Reshaping a minibinder for a nuclear transport factor 2 family protein

The starting design is a helical minibinder of 81 residues, set against a nuclear transport factor 2 family protein from Chloroflexota.

Target: MELIPEANPMPLPPEDMFAIQELYARYNNAVDSGAADAWAATFTADATFNPGPGVSFKGTADLRAFAARLAERFDGRHWNNNLVVEAAPGGATGSCYLLLVRPGRDGGLAQVTASGFYRDELAKGPDGWRFKSRHATIEGEVPMKP

Starting binder: SPRVEAAIERFKPRIYELLRESGRASIASQRPILPQLDREMRAAGLSDEEVEEVLQPLAKELWFIIQDPRARDGELAELLR

The two are predicted to dock like this:
Amino acid sequence: MELIPEANPMPLPPEDMFAIQELYARYNNAVDSGAADAWAATFTADATFNPGPGVSFKGTADLRAFAARLAERFDGRHWNNNLVVEAAPGGATGSCYLLLVRPGRDGGLAQVTASGFYRDELAKGPDGWRFKSRHATIEGEVPMKP
Amino acid sequence: SPRVEAAIERFKPRIYELLRESGRASIASQRPILPQLDREMRAAGLSDEEVEEVLQPLAKELWFIIQDPRARDGELAELLR
């Protein structure tokens, strides 16, 4: 038997749910467009981001540098679905699927390059909701052409 | 610290060697590169604290290498030059 959940799911007010949905979209738009400052601003100043096993970025400067370096090579789109957000001490938790899609080029088809999921901790501050912690799990391999 | 910085320089090329050894099919899923680096650093005499400090920038470097689109093309040799 797995561990019994420590807290019952509690919905957030509708306005918070909408703001969080926009936060998730703002994150994706910023990282996809290489807007490193805007991307880092979707996190709290002391936030952690774990994009893979054993890899951790912490704090605004570290996060900004991550996004700037990713922008040098990244040519895809982050899509999220199945977002579940629940109230928690200090803010909220979130989970969703992640689908990375590379747009088609020169008449070619768009290509799914990764499938995975996020597990998130969220905090509401004076300027709205932000990620306090985000853990990504990518279920695919490093994309390689056949 | 100077020891940690020297270790980063010493072990960063090891990432590329391990990636080359892993082949072309699936780097992230078939070769536990970070645990191997951990073992090699400890064998070289690094303390628990030093290993933790060195491993962070090496893990970041590895992550960015495997996200490079050229790795998707199966051209690891170009990435490792």

The binder's third helix lies across a target loop and a neighboring helix. Its Trp63 and Phe64 meet a greasy patch made of target Pro51, Val55, Phe57, Phe66 and Leu70. Around them, binder Lys60, Glu61 and Asp68 form salt bridges with target Asp62, Arg69 and Arg73, respectively.

Every structure and outcome here is computed, and none comes from measured binding. Each design alters the parent, meaning the best binder so far, and is compared with it.

Q: What does K60I/F64I do to the starting binder?

A: The pair is computed to be unfavorable. In the parent, Lys60 rests on target Phe57 and pairs with Asp62, while Phe64 lies against Phe57, Phe66, Arg69 and Leu70. Isoleucine supplies neither a charge nor a broad ring, and the design has no reliable placement on the target. Either loss could be responsible.

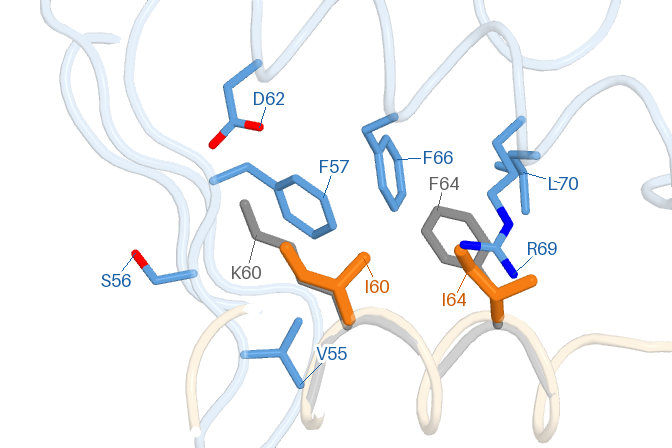
K60I/F64I laid onto the parent's pose near target Phe57, Asp62 and Phe66, with old side chains gray, new ones orange and target residues blue. Each close-up shows one of several predicted models, with close polar atoms joined by dashes; the description keeps to bonds found in a majority of the models.

Q: How does R24I/A71I fare?

A: It is computed to be neutral, and the parent stays. Binder Arg24, in a loop, only grazes target Met144, and isoleucine there makes no lasting contact. Position 71, in the fourth helix, is off the interface either way, so the added grease finds no partner.

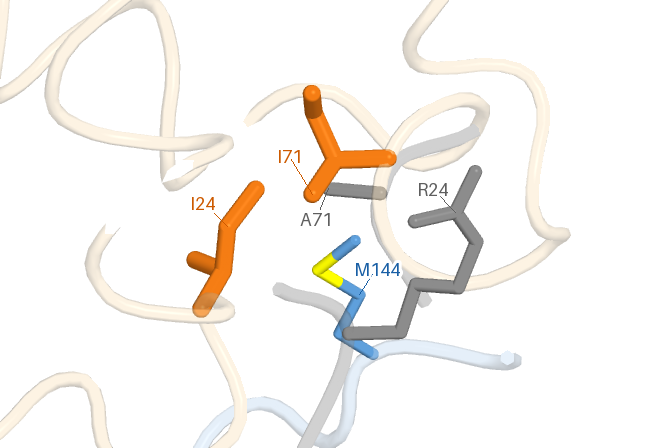
R24I/A71I near target Met144, with the old binder laid onto the new pose.

Q: What about reversing a charge with D73R?

A: The computed result is essentially unchanged. Neither aspartate nor arginine at this fourth-helix position holds a contact with the target, which probably explains the indifference to charge.

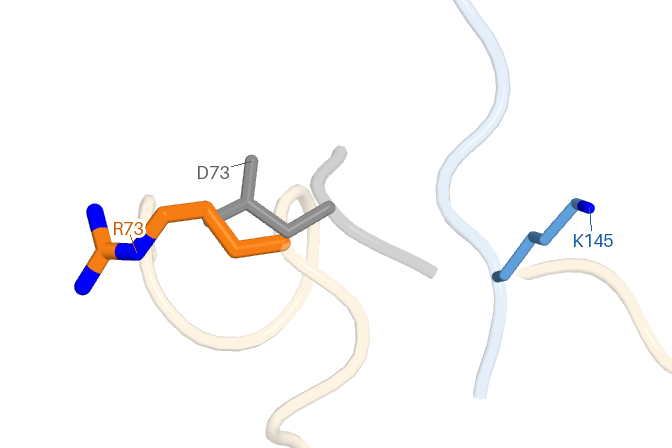
D73R shown with target Lys145.

Q: What comes of A25V/M41L/R72Y?

A: Together they are computed to be neutral and are not kept. Binder Val25 now leans on target Met144, and Tyr72 reaches Arg102, Thr113 and Met144, where the old residues made only glancing contacts. Position 41 stays out of contact. Binder Lys60 gains a hydrogen bond to the backbone of target Ser56 but loses its salt bridge to Asp62, so gains and losses may cancel.

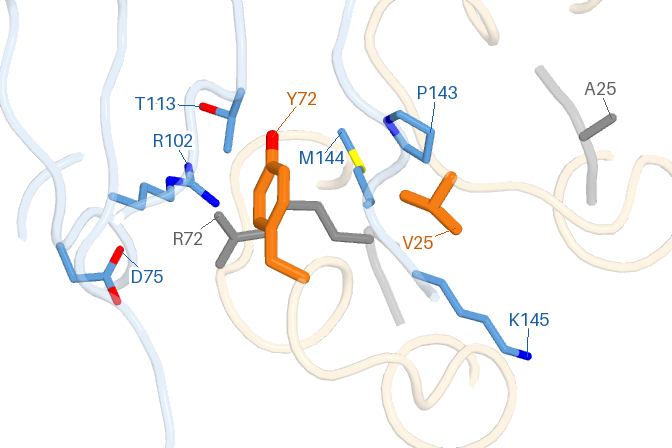
A25V and R72Y near target Arg102, Thr113 and Met144.

Q: How does F64V/G74Y compare with the parent?

A: This design is computed to be unfavorable, and its position on the target is uncertain. Valine is probably too short to cover the surface that Phe64 spans, from target Phe57 to Leu70. Binder Gly74 has no target contact, but replacing a loop glycine can strain the backbone, so it may share the blame.

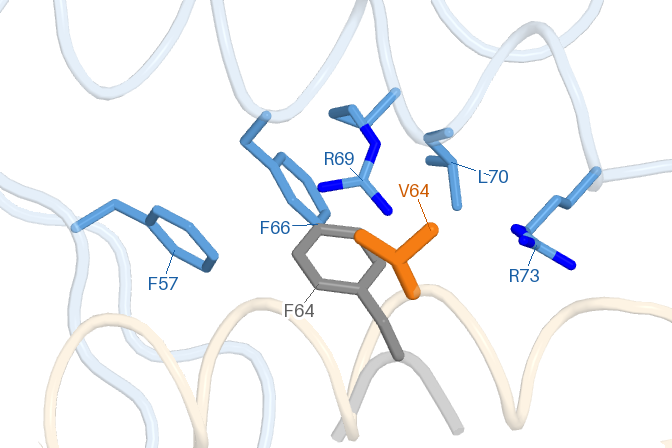
F64V among target Phe57, Phe66, Arg69 and Leu70.

Q: What happens with W63I/I66Y/D68E?

A: The outcome is computed to be unfavorable, with no dependable pose. The parent's Trp63 fits against target Pro51, Val55, Phe66 and Leu70, and Asp68 pairs with Arg73, while Ile66 is off the interface. Glutamate keeps the negative charge, which makes the lost tryptophan ring a plausible cause, though the changes are not separated.

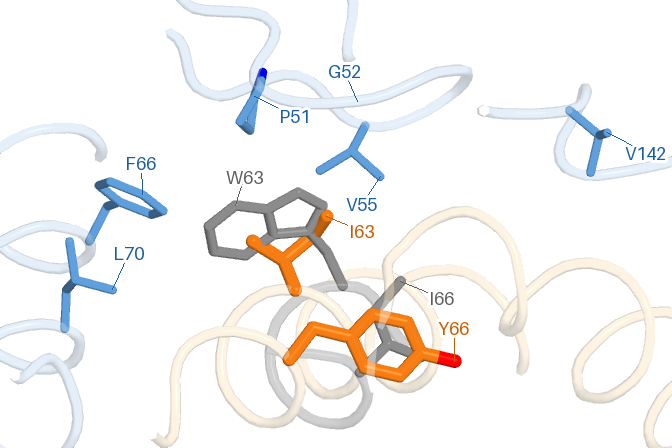
W63I and I66Y near target Pro51, Val55, Phe66 and Leu70.

Q: Where does V54S/K60R lead?

A: It is computed to be favorable and becomes the parent. Arg60 keeps lysine's contacts with target Phe57 and Asp62 and adds a hydrogen bond to the backbone of Ser56. Arginine's branched tip is well suited to serving several partners at once. Nearby, binder Gln56 gains hydrogen bonds to the backbone of target Gly54 and Ser56. Position 54 of the binder touches the target in neither form, although an indirect contribution remains possible.

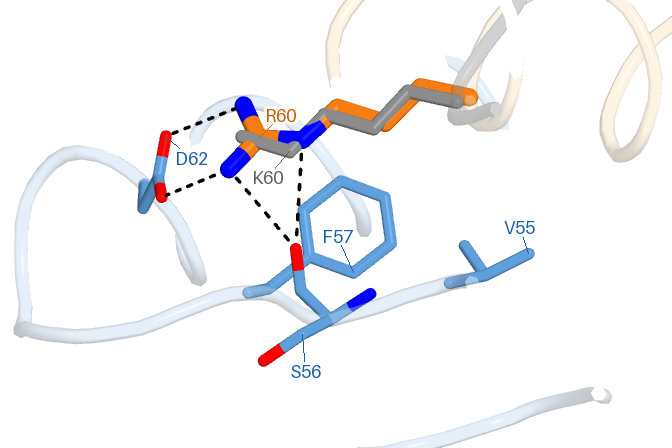
K60R beside target Ser56, Phe57 and Asp62.

Q: What is the effect of Q30M, in the second helix?

A: The change is computed to be strongly favorable and is carried forward. Gln30 only brushes target Pro53, whereas Met30 settles against Val55, a natural partner for a flexible nonpolar chain. Binder Arg31 and Leu34 also come to rest on target Pro53 and Gly54. Trp63 gives up target Val55 and Phe64 gives up Phe57, but recruiting the second helix to this loop appears to be worth more.

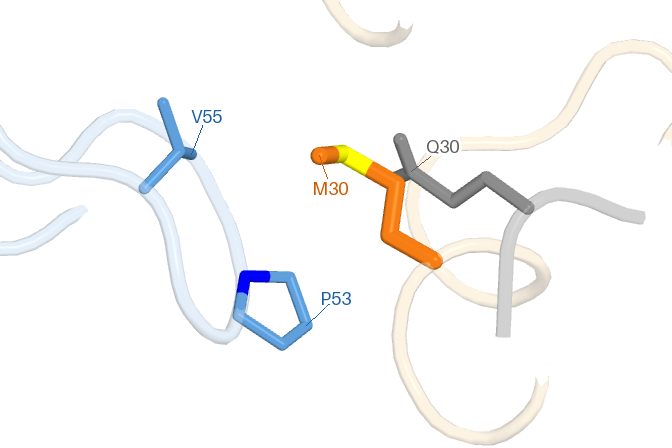
Q30M with target Pro53 and Val55.

Q: What if E61G removes a side chain from the third helix?

A: The design is computed to be about level with the parent and is not adopted. The salt bridge to target Arg69 disappears, while binder Arg60 picks up target Val55 and Trp63 picks up Val142. The bridge may be worth little, as is common for pairs exposed to water.

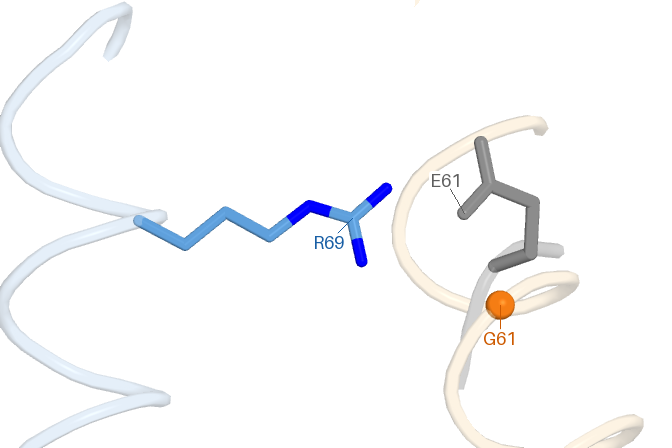
E61G next to target Arg69.

Q: Does R24K make a difference?

A: No appreciable difference is computed. Binder Arg24 skims target Glu141 and Met144 in this parent, and lysine keeps the charge without holding either contact. There seems to be little to lose here at this stage.

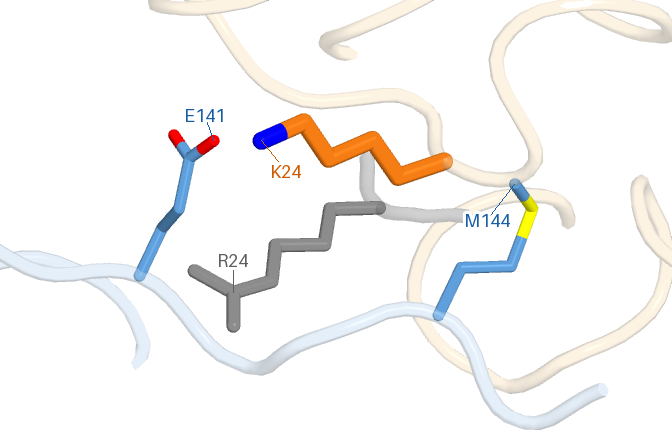
R24K near target Glu141 and Met144.

Q: How does F64M turn out?

A: On its own, it is computed to be strongly unfavorable. Methionine touches the same target residues as phenylalanine: Phe66, Arg69 and Leu70. Next door, however, binder Trp63 shifts toward target Gly52 and Val55, losing Leu70 and the hydrogen bond it makes in this parent to the backbone of Pro51. A rigid ring at position 64 may both fill the site and brace the tryptophan, which also fits the results with isoleucine and valine.

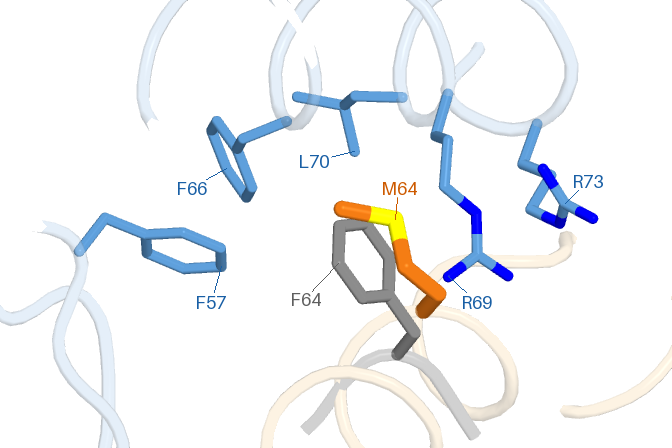
F64M among target Phe66, Arg69 and Leu70.

Q: What does L19G do in the first helix?

A: It is computed to be neutral, so Leu19 stays. The leucine's faint contact with target Met144 goes, and binder Ile27 gains one with Glu141. Position 19 seems peripheral to the interface.

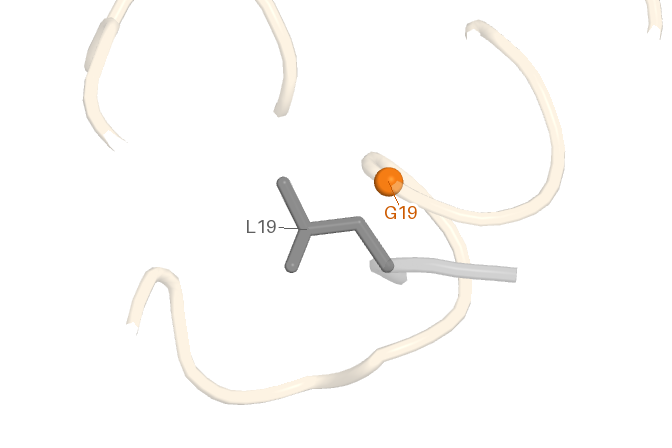
L19G, with no target residue close enough to be drawn.

Q: And R60E/W63I?

A: This combination is computed to be strongly unfavorable, and no trustworthy pose emerges. Glutamate would bring a negative charge to target Asp62, where Arg60 forms a salt bridge. Isoleucine lacks both the tryptophan's broad face and the ring NH that bonds to the backbone of target Pro51. Either could do the damage.

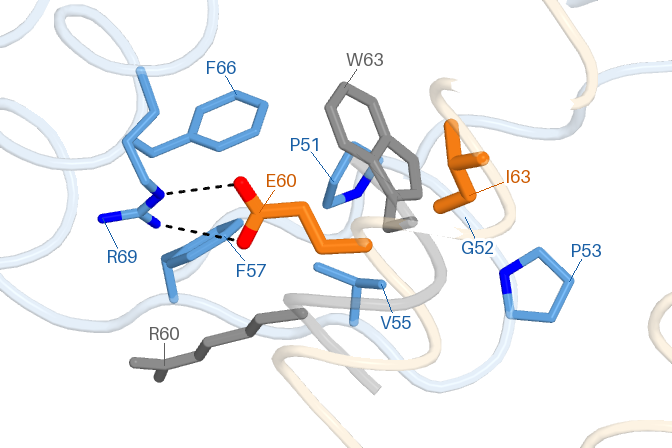
R60E/W63I near target Pro51, Val55, Phe57 and Phe66.

Q: What follows from L34F, in the second helix?

A: A large unfavorable effect is computed. Leu34 sits against target Gly54, but phenylalanine only grazes Pro53 and Gly54. Binder Met30 and Ala59 lose their hold on target Val55, and Trp63 moves onto Val55 while losing its hydrogen bond to Pro51. The ring probably fits poorly against this loop and unsettles its neighbors.

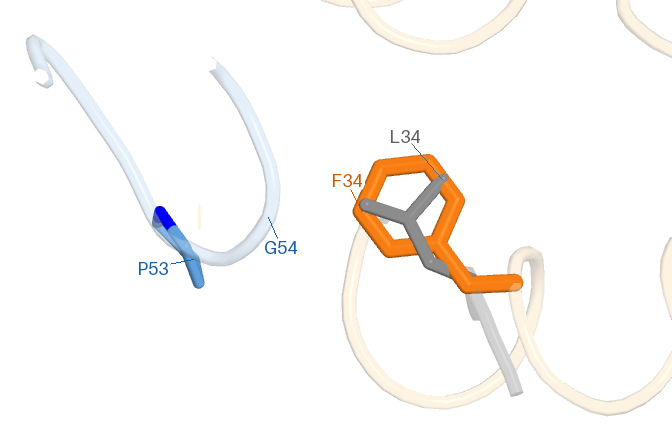
L34F beside target Pro53 and Gly54.

Q: How does W63V/A77Y perform?

A: The design is computed to be strongly unfavorable. Val63 touches target Pro51 and Val55, but it misses Phe66 and Leu70 and has no side-chain hydrogen bond to offer. Tyr77, in the fifth helix, just reaches target Met144, where alanine makes no contact. New contacts elsewhere, including a backbone hydrogen bond between binder Gly23 and target Met144, do not compensate. The missing tryptophan is the likelier cause, though it is not tested alone.

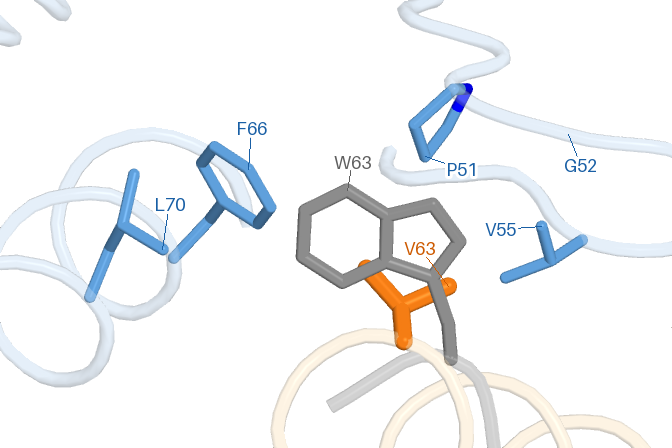
W63V near target Pro51, Val55, Phe66 and Leu70.

Q: What is the result of P2E/E61I/L80Q?

A: The set is computed to be favorable, and all three changes enter the parent. None of the new side chains holds a target contact, and Ile61 gives up the salt bridge to target Arg69. Binder Arg72 does gain a hydrogen bond to the backbone of target Val142. The contacts do not reveal which change helps.

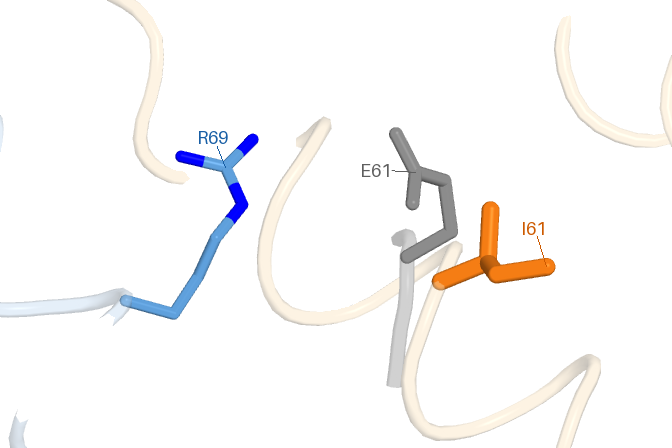
E61I shown with target Arg69.

Q: What does R31Q do in the second helix?

A: It is computed to be unfavorable and is dropped. Glutamine still lies on target Pro53, as arginine does. Farther away, binder Arg24 loses the salt bridge to target Glu141 that it has in this parent, and Gln67 leaves target Val142 and Met144. Binder Ile27 gains target Pro53 and Phe64 regains Phe57, suggesting that the binder tilts away from the Glu141 loop.

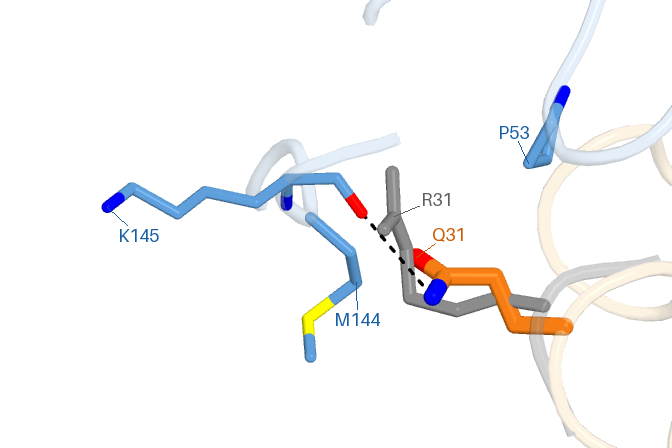
R31Q with target Pro53, Met144 and Lys145.

The best design overall carries P2E/Q30M/V54S/K60R/E61I/L80Q. It is computed to be far more favorable than the start, and its interface is predicted with confidence.

Final binder: SERVEAAIERFKPRIYELLRESGRASIASMRPILPQLDREMRAAGLSDEEVEESLQPLARILWFIIQDPRARDGELAELQR

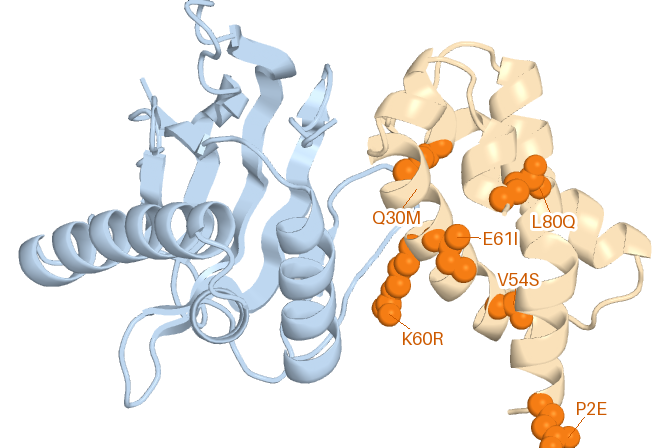
The final complex, with the target pale blue, the binder pale orange and side chains that differ from the start as orange spheres.

For this target, the predictions favor an aromatic pair on the binder's third helix. Trp63 covers target Pro51, Phe66, Leu70 and Val142 and donates a backbone hydrogen bond, while Phe64 lies on Phe66, Arg69 and Leu70. Every design that replaces either with an aliphatic residue fares worse, though only F64M tests this in isolation.

Along the target loop from Pro53 to Phe57, the predictions favor nonpolar methionine at binder position 30, arginine over glutamine at 31, and leucine over a bulky ring at 34. Binder Gln56 and Arg60 supply hydrogen bond donors for the loop's backbone, and a positive charge at 60 complements target Asp62, so an acidic or greasy residue there is best avoided.

At the rim, binder Arg24 and Arg72 pair with target Glu141 and Asp68 pairs with Arg73, but their individual worth is not established. The salt bridge from position 61 appears dispensable, and extra hydrophobic bulk around target Met144 brings no predicted gain.